Mutational analysis of a minibinder against a ClpX-type ZB domain-containing protein

Target, a ClpX-type ZB domain-containing protein from a Phycisphaerales bacterium: MHDETSTGNDFFRCDFCLRGWREELPMVEGHKGSLICMECLTDACREVVIQRAGIAHEEITACTLCLQHRESQYWQRADYDHDAPGAPDLAQAQLSPAAICEQCIIQCAGMMEKDPDTNWVRPG

Starting binder, 65 residues: QSEIERIIYEAERVLGRKLSPDEREIVVEEVEDNYLAYNFDYGYDDFRFPSRRLRRIRRRLRRRQ

Co-folded model of the target and the binder:
């Protein structure tokens, strides 16, 4: 998401973990300013693509990145690290409703692994 | 045009200042030089990589010095 209340790197926030952007935390943007950061993408790849332990599509209204309802597994951030660099000072444990479908996970992984400056390696 | 203005707006928000006309030209050059890298090779849905683009823009702006 684009945090219109912030300037600097916090203008870009991951829709899943709510961390602000930083050099070591690149993010891919989907539709409507939606963002997934490198760490959330890693966990999504691991849980959905490798472990096949994602959320059934019947439980999800739409993918946050592509805005489609695809009939595949989905990923959501279940746990927050409130001490992570760039974590917001949001009032109380309100989980983000953002969900990403398997197809968008794979597309974002392809984009992330092509960036030579991150040296990100797709799990698996 | 509106895509370039959006990229300039995003850069200004992250930098916390407005870009000079010369700096705006540098942003336009980066976007035009790398259009396919930012928008074409990532498959469906026109996904973007703003953190990569902004990093490259900042690098180009520093070289102007």
């Amino acid at each position: 998401m684009h945090d219109e209340t912030s300037t600097g790197n916090d203008f870009f926030r991951c829709d899943f973990c709510l961390r602000g952007w930083r050099e070591e935390l690149p993010m891919v943007e989907g539709h409507k300013g939606s963002l997934i950061c490198m760490e959330c993408l890693t966990d999504a790849c691991r849980e959905v693509v490798i472990q096949r332990a994602g959320i059934a599509h019947e439980e999800i209204t739409a993918c946050t990145l592509c805005l489609q309802h695809r009939e595949s597994q989905y990923w959501q951030r279940a746990d927050y690290d409130h001490d992570a660099p760039g974590a917001p000072d949001l009032a109380q444990a309100q989980l983000s409703p953002a969900a990403i479908c398997e197809q968008c996970i794979i597309q974002c992984a392809g984009m992330m692994e092509k960036d030579p400056d991150t040296n990100w390696v797709r799990p698996g | 045009q509106s895509e370039i203005e959006r990229i300039i707006y995003e850069a200004e928000r992250v930098l916390g200042r407005k870009l000079s006309p010369d700096e705006r030209e540098i942003v336009v050059e980066e976007v035009e030089d790398n259009y396919l890298a930012y928008n074409f090779d990532y498959g469906y849905d026109d996904f973007r990589f703003p953190s990569r683009r902004l990093r490259r823009i900042r690098r180009r702006l520093r070289r102007r010095q």

The site on the target combined nonpolar side chains (Phe11, Phe12, Trp21, Met111, Met112), a strand running from Met27 to His31, and acidic residues (Glu4, Glu23, Glu29, Asp115, Asp117). The binder approached it with its first helix, its third helix and the loop preceding the third. All structures and changes in binding described here were computed, not measured. Each variant was compared with the parent sequence, meaning the best design up to that point. Mutations always refer to the binder.

1. The first variant combined two loop mutations, Gly43 to Leu and Tyr44 to Glu. Gly43 had no stable contact, while Tyr44 lay against and hydrogen-bonded to target Gln103 and Gln107. Per the model, the pair probably left recognition of the target intact, and the parent was retained. Leu43 found no partner and Glu44 only grazed Gln107, suggesting that the tyrosine's contacts were dispensable or offset by small gains elsewhere.

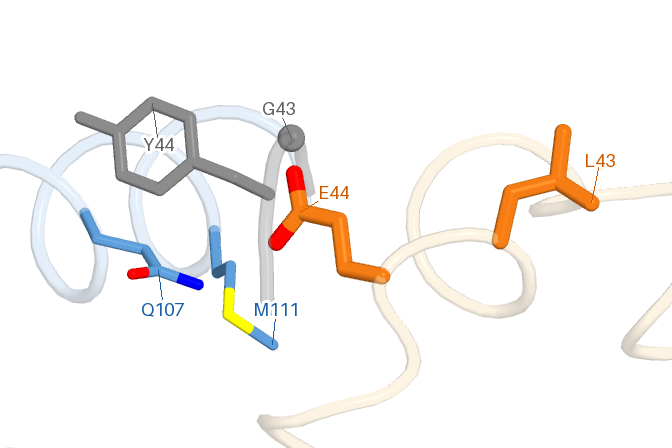
Tyr44 to Glu and Gly43 to Leu near target Gln107 and Met111, with the old binder laid onto the new pose; old side chains are gray, new ones orange and target residues blue. The close-ups each come from a single predicted structure, whose polar contacts are dashed; some don't hold up in repeat predictions, and the text doesn't count them.

2. Arg13 to Lys, in the first helix, was combined with Phe40 to Tyr and Arg48 to Gln in the loop. Arg13 and Arg48 formed salt bridges with target Glu4 and Glu29, respectively, and Phe40 had no steady partner. With these mutations the binder was predicted to grip the target better, and it became the parent sequence. Both salt bridges disappeared, although Lys13 kept hydrogen bonds to the backbone of target Glu4 and Gly8, and Gln48 to that of Glu29. Tyr40 remained unengaged. The contacts did not explain the gain, and no single mutation could be credited.

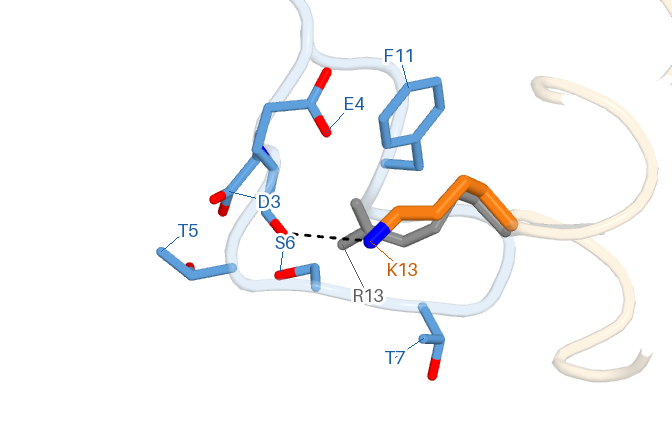
Arg13 to Lys beside target Asp3 through Thr7 and Phe11.

3. Ser51 to Glu and Arg59 to Asn altered the third helix. Ser51 sat against target Trp21 and Pro26 and hydrogen-bonded to the Met27 backbone, while Arg59 paired with Asp117. Predicted affinity was far lower than the parent's, and no reliable pose emerged. Glutamate may have been too large for the serine's niche, but the removal of a salt bridge could also have contributed.

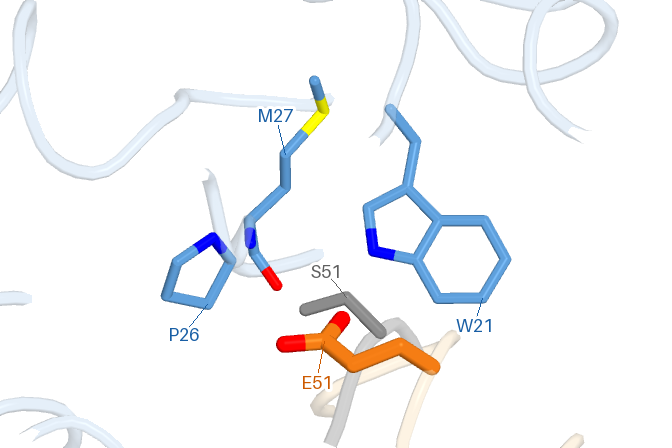
Ser51 to Glu with target Trp21, Pro26 and Met27.

4. Asp46 to Ser changed a loop residue without a stable target contact. The model showed steady binding, and the parent was kept. Ser46 only brushed target His31, consistent with a peripheral position.

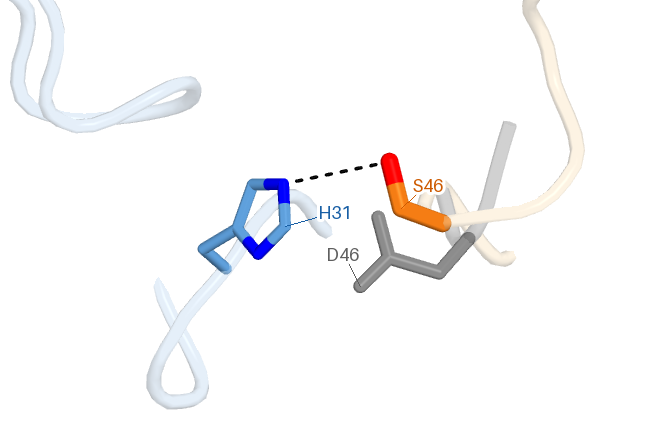
Asp46 to Ser near target His31.

5. Arg52 to Glu, Leu54 to Ile and Arg58 to Met all fell in the third helix. Arg52 formed a salt bridge with target Asp115, Leu54 rested on Phe12 and Trp21, and Arg58 engaged Asn9, Trp21 and Glu23. With these in place, the binder appeared in the model to underperform the parent by a wide margin. Ile54 preserved the leucine's contacts, but Glu52 put a negative charge beside Asp115 and Met58 lost hold of the target. Removing positive charge opposite an acidic surface was the likeliest cause.

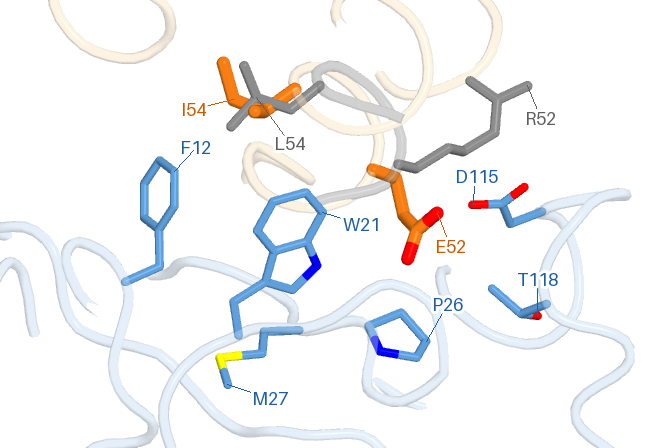
Arg52 to Glu and Leu54 to Ile among target Phe12, Trp21, Pro26, Met27, Asp115 and Thr118.

6. Leu36 to Ala shortened a second-helix side chain that had no steady contact with the target. Relative to the parent, it did not appreciably alter the predicted association and was not adopted. Ala36 likewise lay outside the interface.

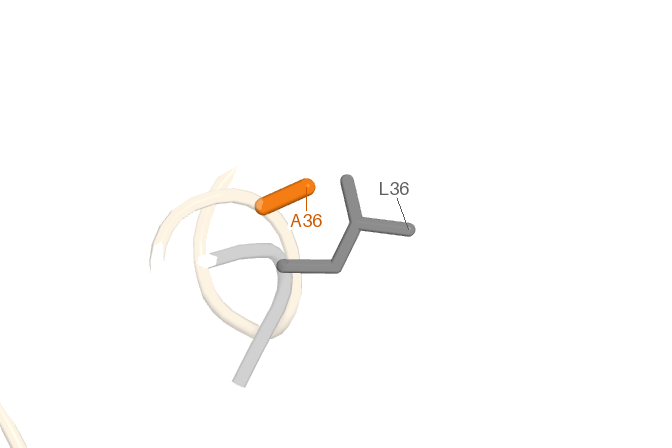
Leu36 to Ala, with no target residue close enough to be drawn.

7. Leu54 to Met replaced the third-helix residue resting on target Phe12 and Trp21. Per the model, it probably enhanced recognition of the target, and it was carried forward. Met54 touched Trp21 but no longer Phe12, while binder Tyr9 gained packing against target Glu4. The flexible, sulfur-containing chain may have fitted the indole ring better than branched leucine did.

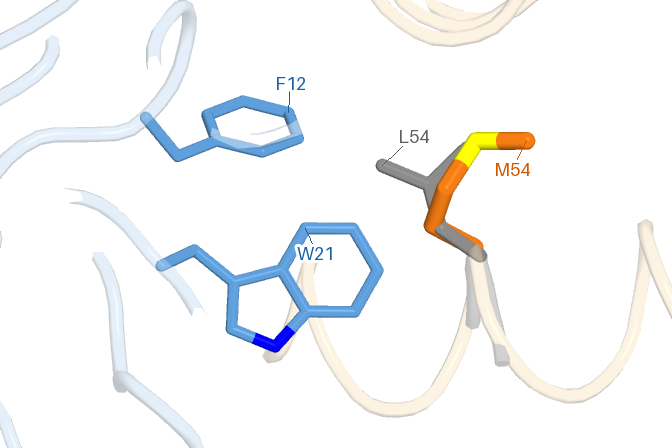
Leu54 to Met with target Phe12 and Trp21.

8. Asp46 to Ser was tested again in the new parent, where the aspartate grazed target His31. The binder was predicted to grip the target about as well as before, and the parent stood. Ser46 made no lasting contact, again suggesting that little depended on this side chain.

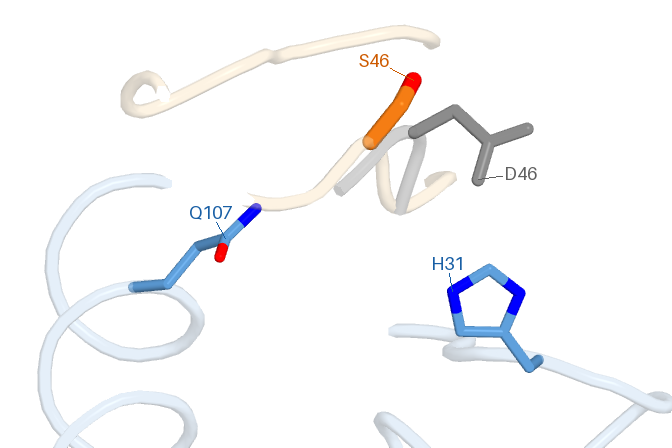
Asp46 to Ser near target His31 and Gln107.

9. Phe47 to Met was paired with Ser51 to Phe. From the loop, Phe47 reached into a pocket lined by target Glu29, Gly30, Leu65, Cys104, Gln107, Cys108 and Met111, while Ser51 still bonded to the Met27 backbone. Computed affinity fell far below the parent's, and the binder could not be placed with confidence. As in variant 3, a larger residue at position 51 may have crowded the target and forfeited the hydrogen bond, although the effect of Met47 could not be separated.

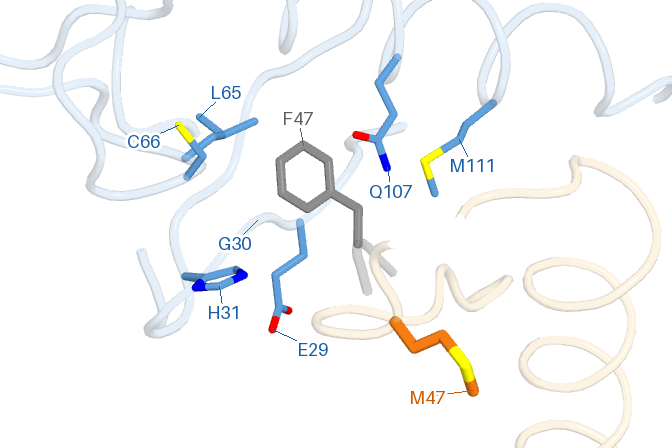
Phe47 to Met, with the variant laid onto the earlier pose, among target Glu29 through His31, Leu65, Cys66, Gln107 and Met111.

10. Tyr9 to Val, Phe47 to Leu and Phe49 to Ile replaced aromatic residues with aliphatic ones. Tyr9 hydrogen-bonded to target Glu4, Phe47 occupied its pocket, and Phe49, also in the loop, lay against Pro26, Met27, Val28, Met111, Met112 and Asp115. The prediction was for much looser binding, with no dependable pose. Shrinking neighbouring hydrophobic residues together may have left too little packing, but the individual effects were unresolved.

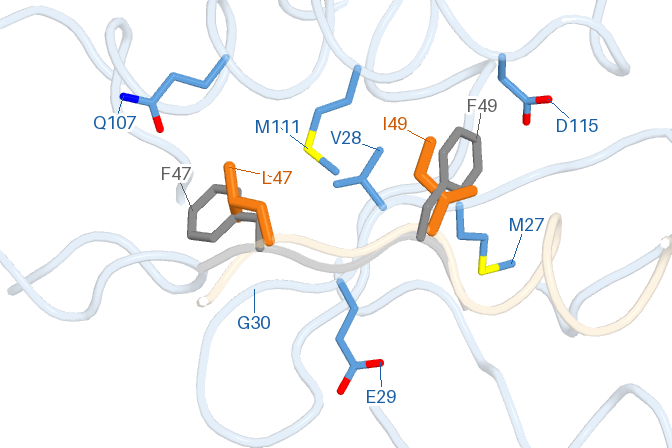
Phe47 to Leu and Phe49 to Ile with target Met27 through Gly30, Gln107, Met111 and Asp115.

11. Glu10 to Gln was combined with Phe47 to Ser. Glu10, in the first helix, lay on target Phe11 and Phe12, near the like charge of Glu29, and Phe47 filled the pocket beside Met111. In the model, this binder fell far short of the parent. Gln10 kept the aromatic contacts, whereas Ser47 merely skimmed Glu29. Vacating the pocket was a plausible cause, though loss of the charge at position 10 may also have mattered.

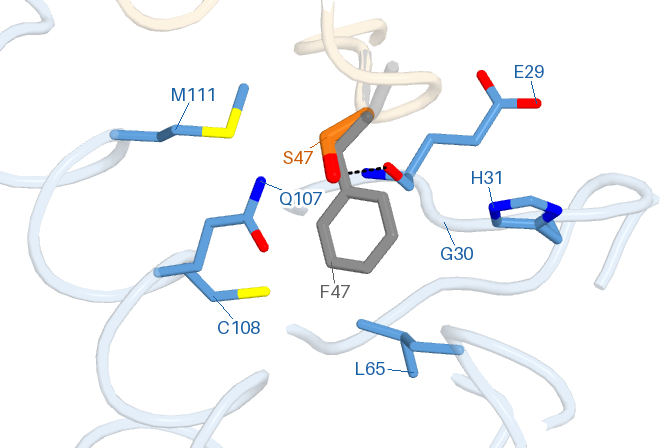
Phe47 to Ser with target Glu29 through His31, Leu65, Gln107, Cys108 and Met111.

12. Arg55 to Tyr replaced a third-helix residue that formed salt bridges with target Asp115 and Asp117. Relative to the parent, it weakened the predicted association. Tyr55 lay against target Glu23 instead, and although binder Arg56 picked up a salt bridge to Asp117, this apparently did not replace a cation positioned between both aspartates.

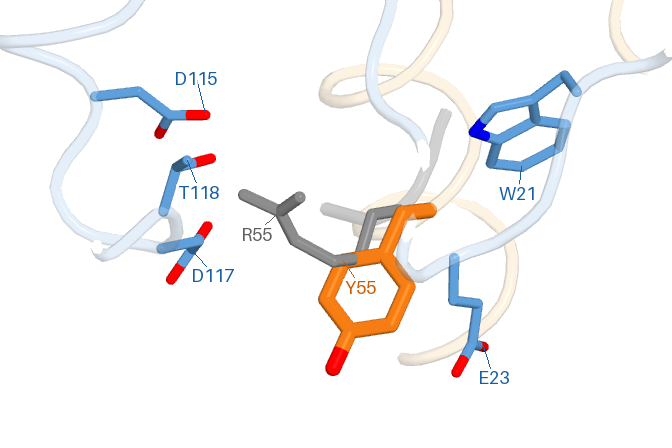
Arg55 to Tyr with target Trp21, Glu23, Asp115, Asp117 and Thr118.

13. Phe49 to Asp removed the ring lying between target Pro26 to Val28 and the methionines Met111 and Met112. Per the model, it probably impaired recognition of the target. Asp49 lost that packing and sat near the like charge of Asp115, so a carboxylate seemed poorly suited to this nonpolar patch with its acidic rim.

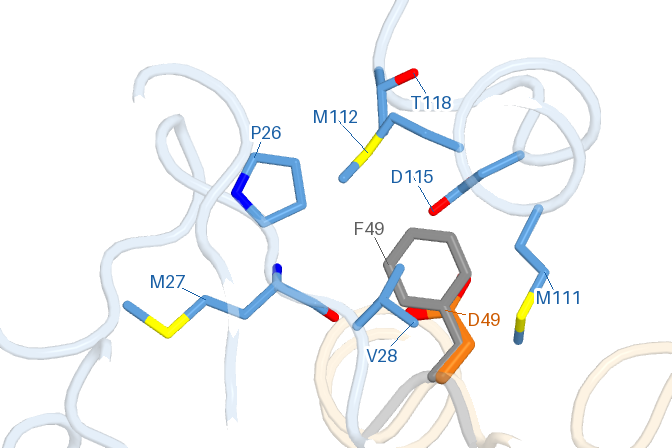
Phe49 to Asp among target Pro26 through Val28, Met111, Met112, Asp115 and Thr118.

14. Glu10 to Lys reversed the charge of the residue lying on target Phe11 and Phe12, close to Glu29. With this mutation the binder was predicted to grip the target far worse. Yet Lys10 kept the aromatic contacts, reached target His2 and formed a salt bridge with Glu29. Binder Val14 lost contact with target Phe11, but that had also happened without penalty in variant 1, so the contacts left the decline unexplained.

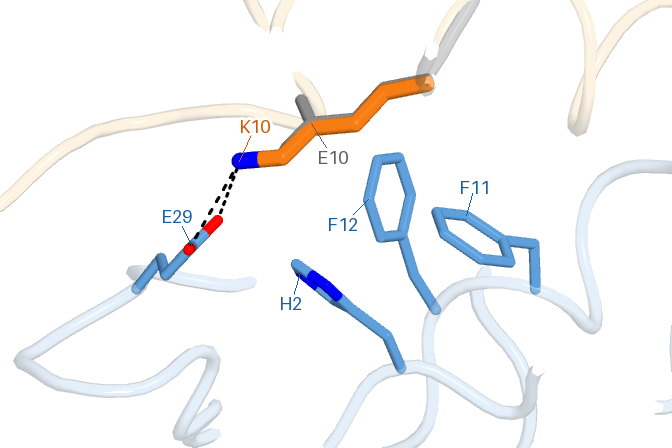
Glu10 to Lys with target His2, Phe11, Phe12 and Glu29.

15. Tyr44 to Leu accompanied Arg55 to Phe. In this parent, Tyr44 hydrogen-bonded to target Arg70 and touched Gln107, while Arg55 bridged Asp115 and Asp117. Predicted affinity was lower than the parent's. Leu44 kept only the Gln107 contact, and Phe55 settled against target Glu23. The resemblance to variant 12 pointed to the lost salt bridges as the probable cause.

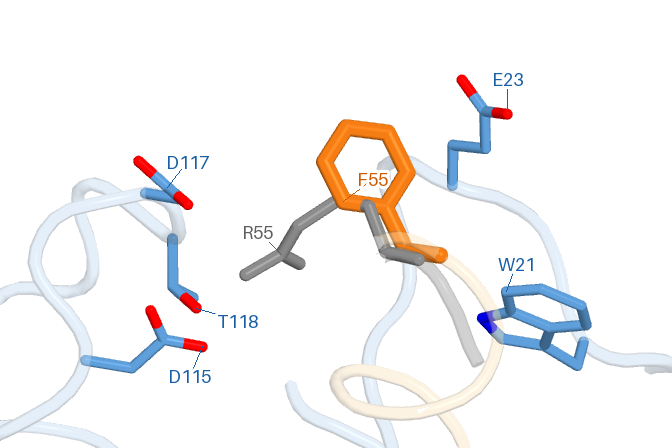
Arg55 to Phe with target Trp21, Glu23, Asp115, Asp117 and Thr118.

16. Tyr40 to Leu, Arg52 to Lys and Arg55 to Pro were introduced together. Tyr40 had no stable partner, whereas both arginines paired with target Asp115, and Arg55 also with Asp117. The model gave much looser binding. Leu40 remained unengaged, Lys52 touched Asp115 without a salt bridge, and Pro55 met target Trp21. Besides removing a charge, proline may have distorted the third helix, since it cannot donate a backbone hydrogen bond.

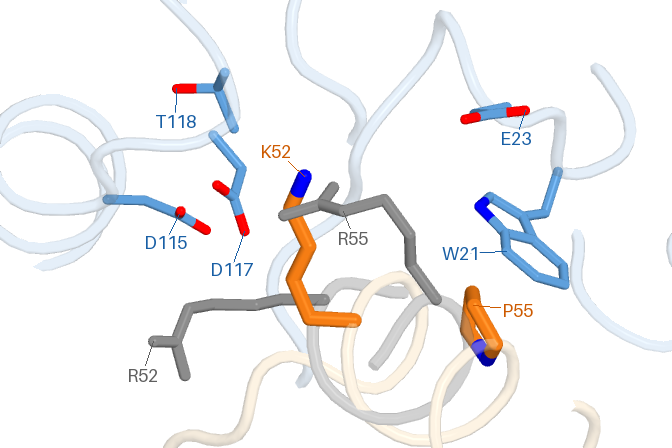
Arg55 to Pro and Arg52 to Lys with target Trp21, Glu23, Asp115, Asp117 and Thr118.

17. This variant carried Glu10 to Arg, Tyr40 to Met and Arg52 to Met. Glu10 lay on target Phe11 and Phe12, Tyr40 was unengaged, and Arg52 paired with Asp115. With these in place, the binder was computed to trail the parent by a large margin. Arg10 formed a salt bridge with target Glu29, Met40 reached Lys114, and Met52 touched Asp115 without an ionic bond. The result echoed the cation at position 10 in variant 14, although the loss of Arg52 offered another explanation.

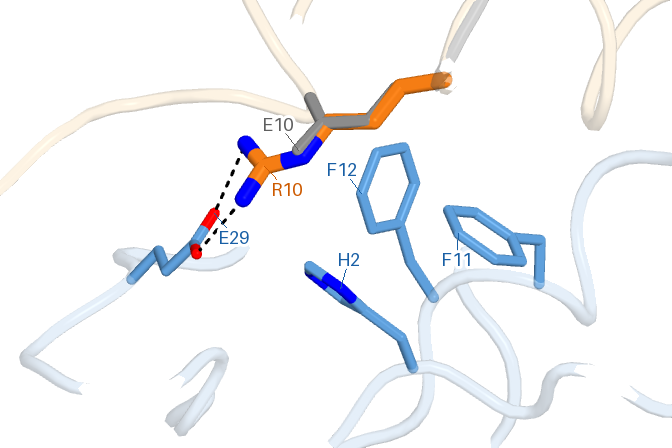
Glu10 to Arg with target His2, Phe11, Phe12 and Glu29.

18. Glu10 to Asp was paired with Phe47 to Ile, altering the residue on target Phe11 and Phe12 and the one in the pocket beside Met111. Relative to the parent, the pair strengthened the predicted association, and both were adopted. Asp10 kept the aromatic contacts and was no longer close to target Glu29, while Ile47 touched the pocket only lightly. Binder Pro50 gained contact with target Val28, and Met54 with Phe12. Reduced repulsion or a slight reseating may have helped, but neither mutation was tested alone.

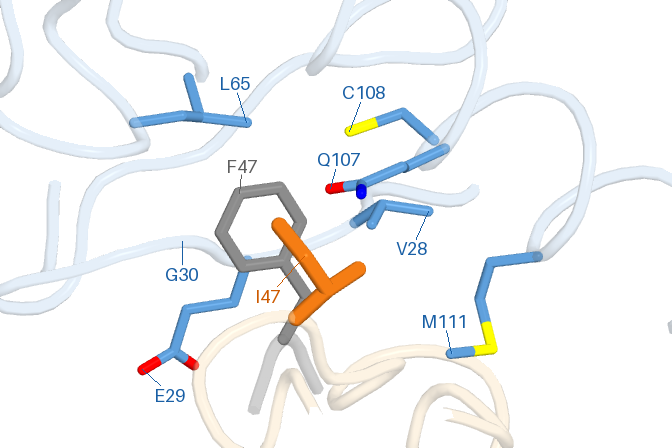
Phe47 to Ile with target Val28 through Gly30, Leu65, Gln107, Cys108 and Met111.

Variant 18 was the best design overall, with a confidently modelled interface and far better predicted binding than the starting sequence. It carried Glu10 to Asp, Arg13 to Lys, Phe40 to Tyr, Phe47 to Ile, Arg48 to Gln and Leu54 to Met.

Final binder: QSEIERIIYDAEKVLGRKLSPDEREIVVEEVEDNYLAYNYDYGYDDIQFPSRRMRRIRRRLRRRQ

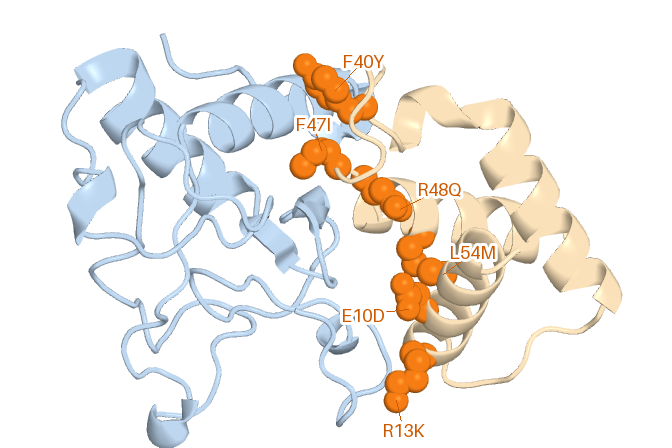
The final complex, with the target in pale blue, the binder in pale orange and side chains that differ from the start as orange spheres.

The predictions favored a hydrophobic centre flanked by positive charge on the binder's third helix. At the centre, they favored Phe49 against target Pro26 to Val28, Met111 and Met112, a small Ser51 bonded to the target's Met27 backbone, and Met54 on target Trp21. Position 47 accommodated phenylalanine or isoleucine; methionine, leucine and serine appeared only in combinations that fared poorly. Arg55 opposite target Asp115 and Asp117 was the best-supported charge, while the evidence for Arg52, Arg58 and Arg59 came from combined mutations. In the first helix, the model favored an acidic residue at position 10, against target Phe11 and Phe12. Positions 36, 43, 44 and 46 tolerated the changes tried in the neutral variants.

The predictions argued against a carboxylate at position 49, large residues at 51, uncharged replacements at 55 and cations at 10, even when those cations formed a new salt bridge with the target.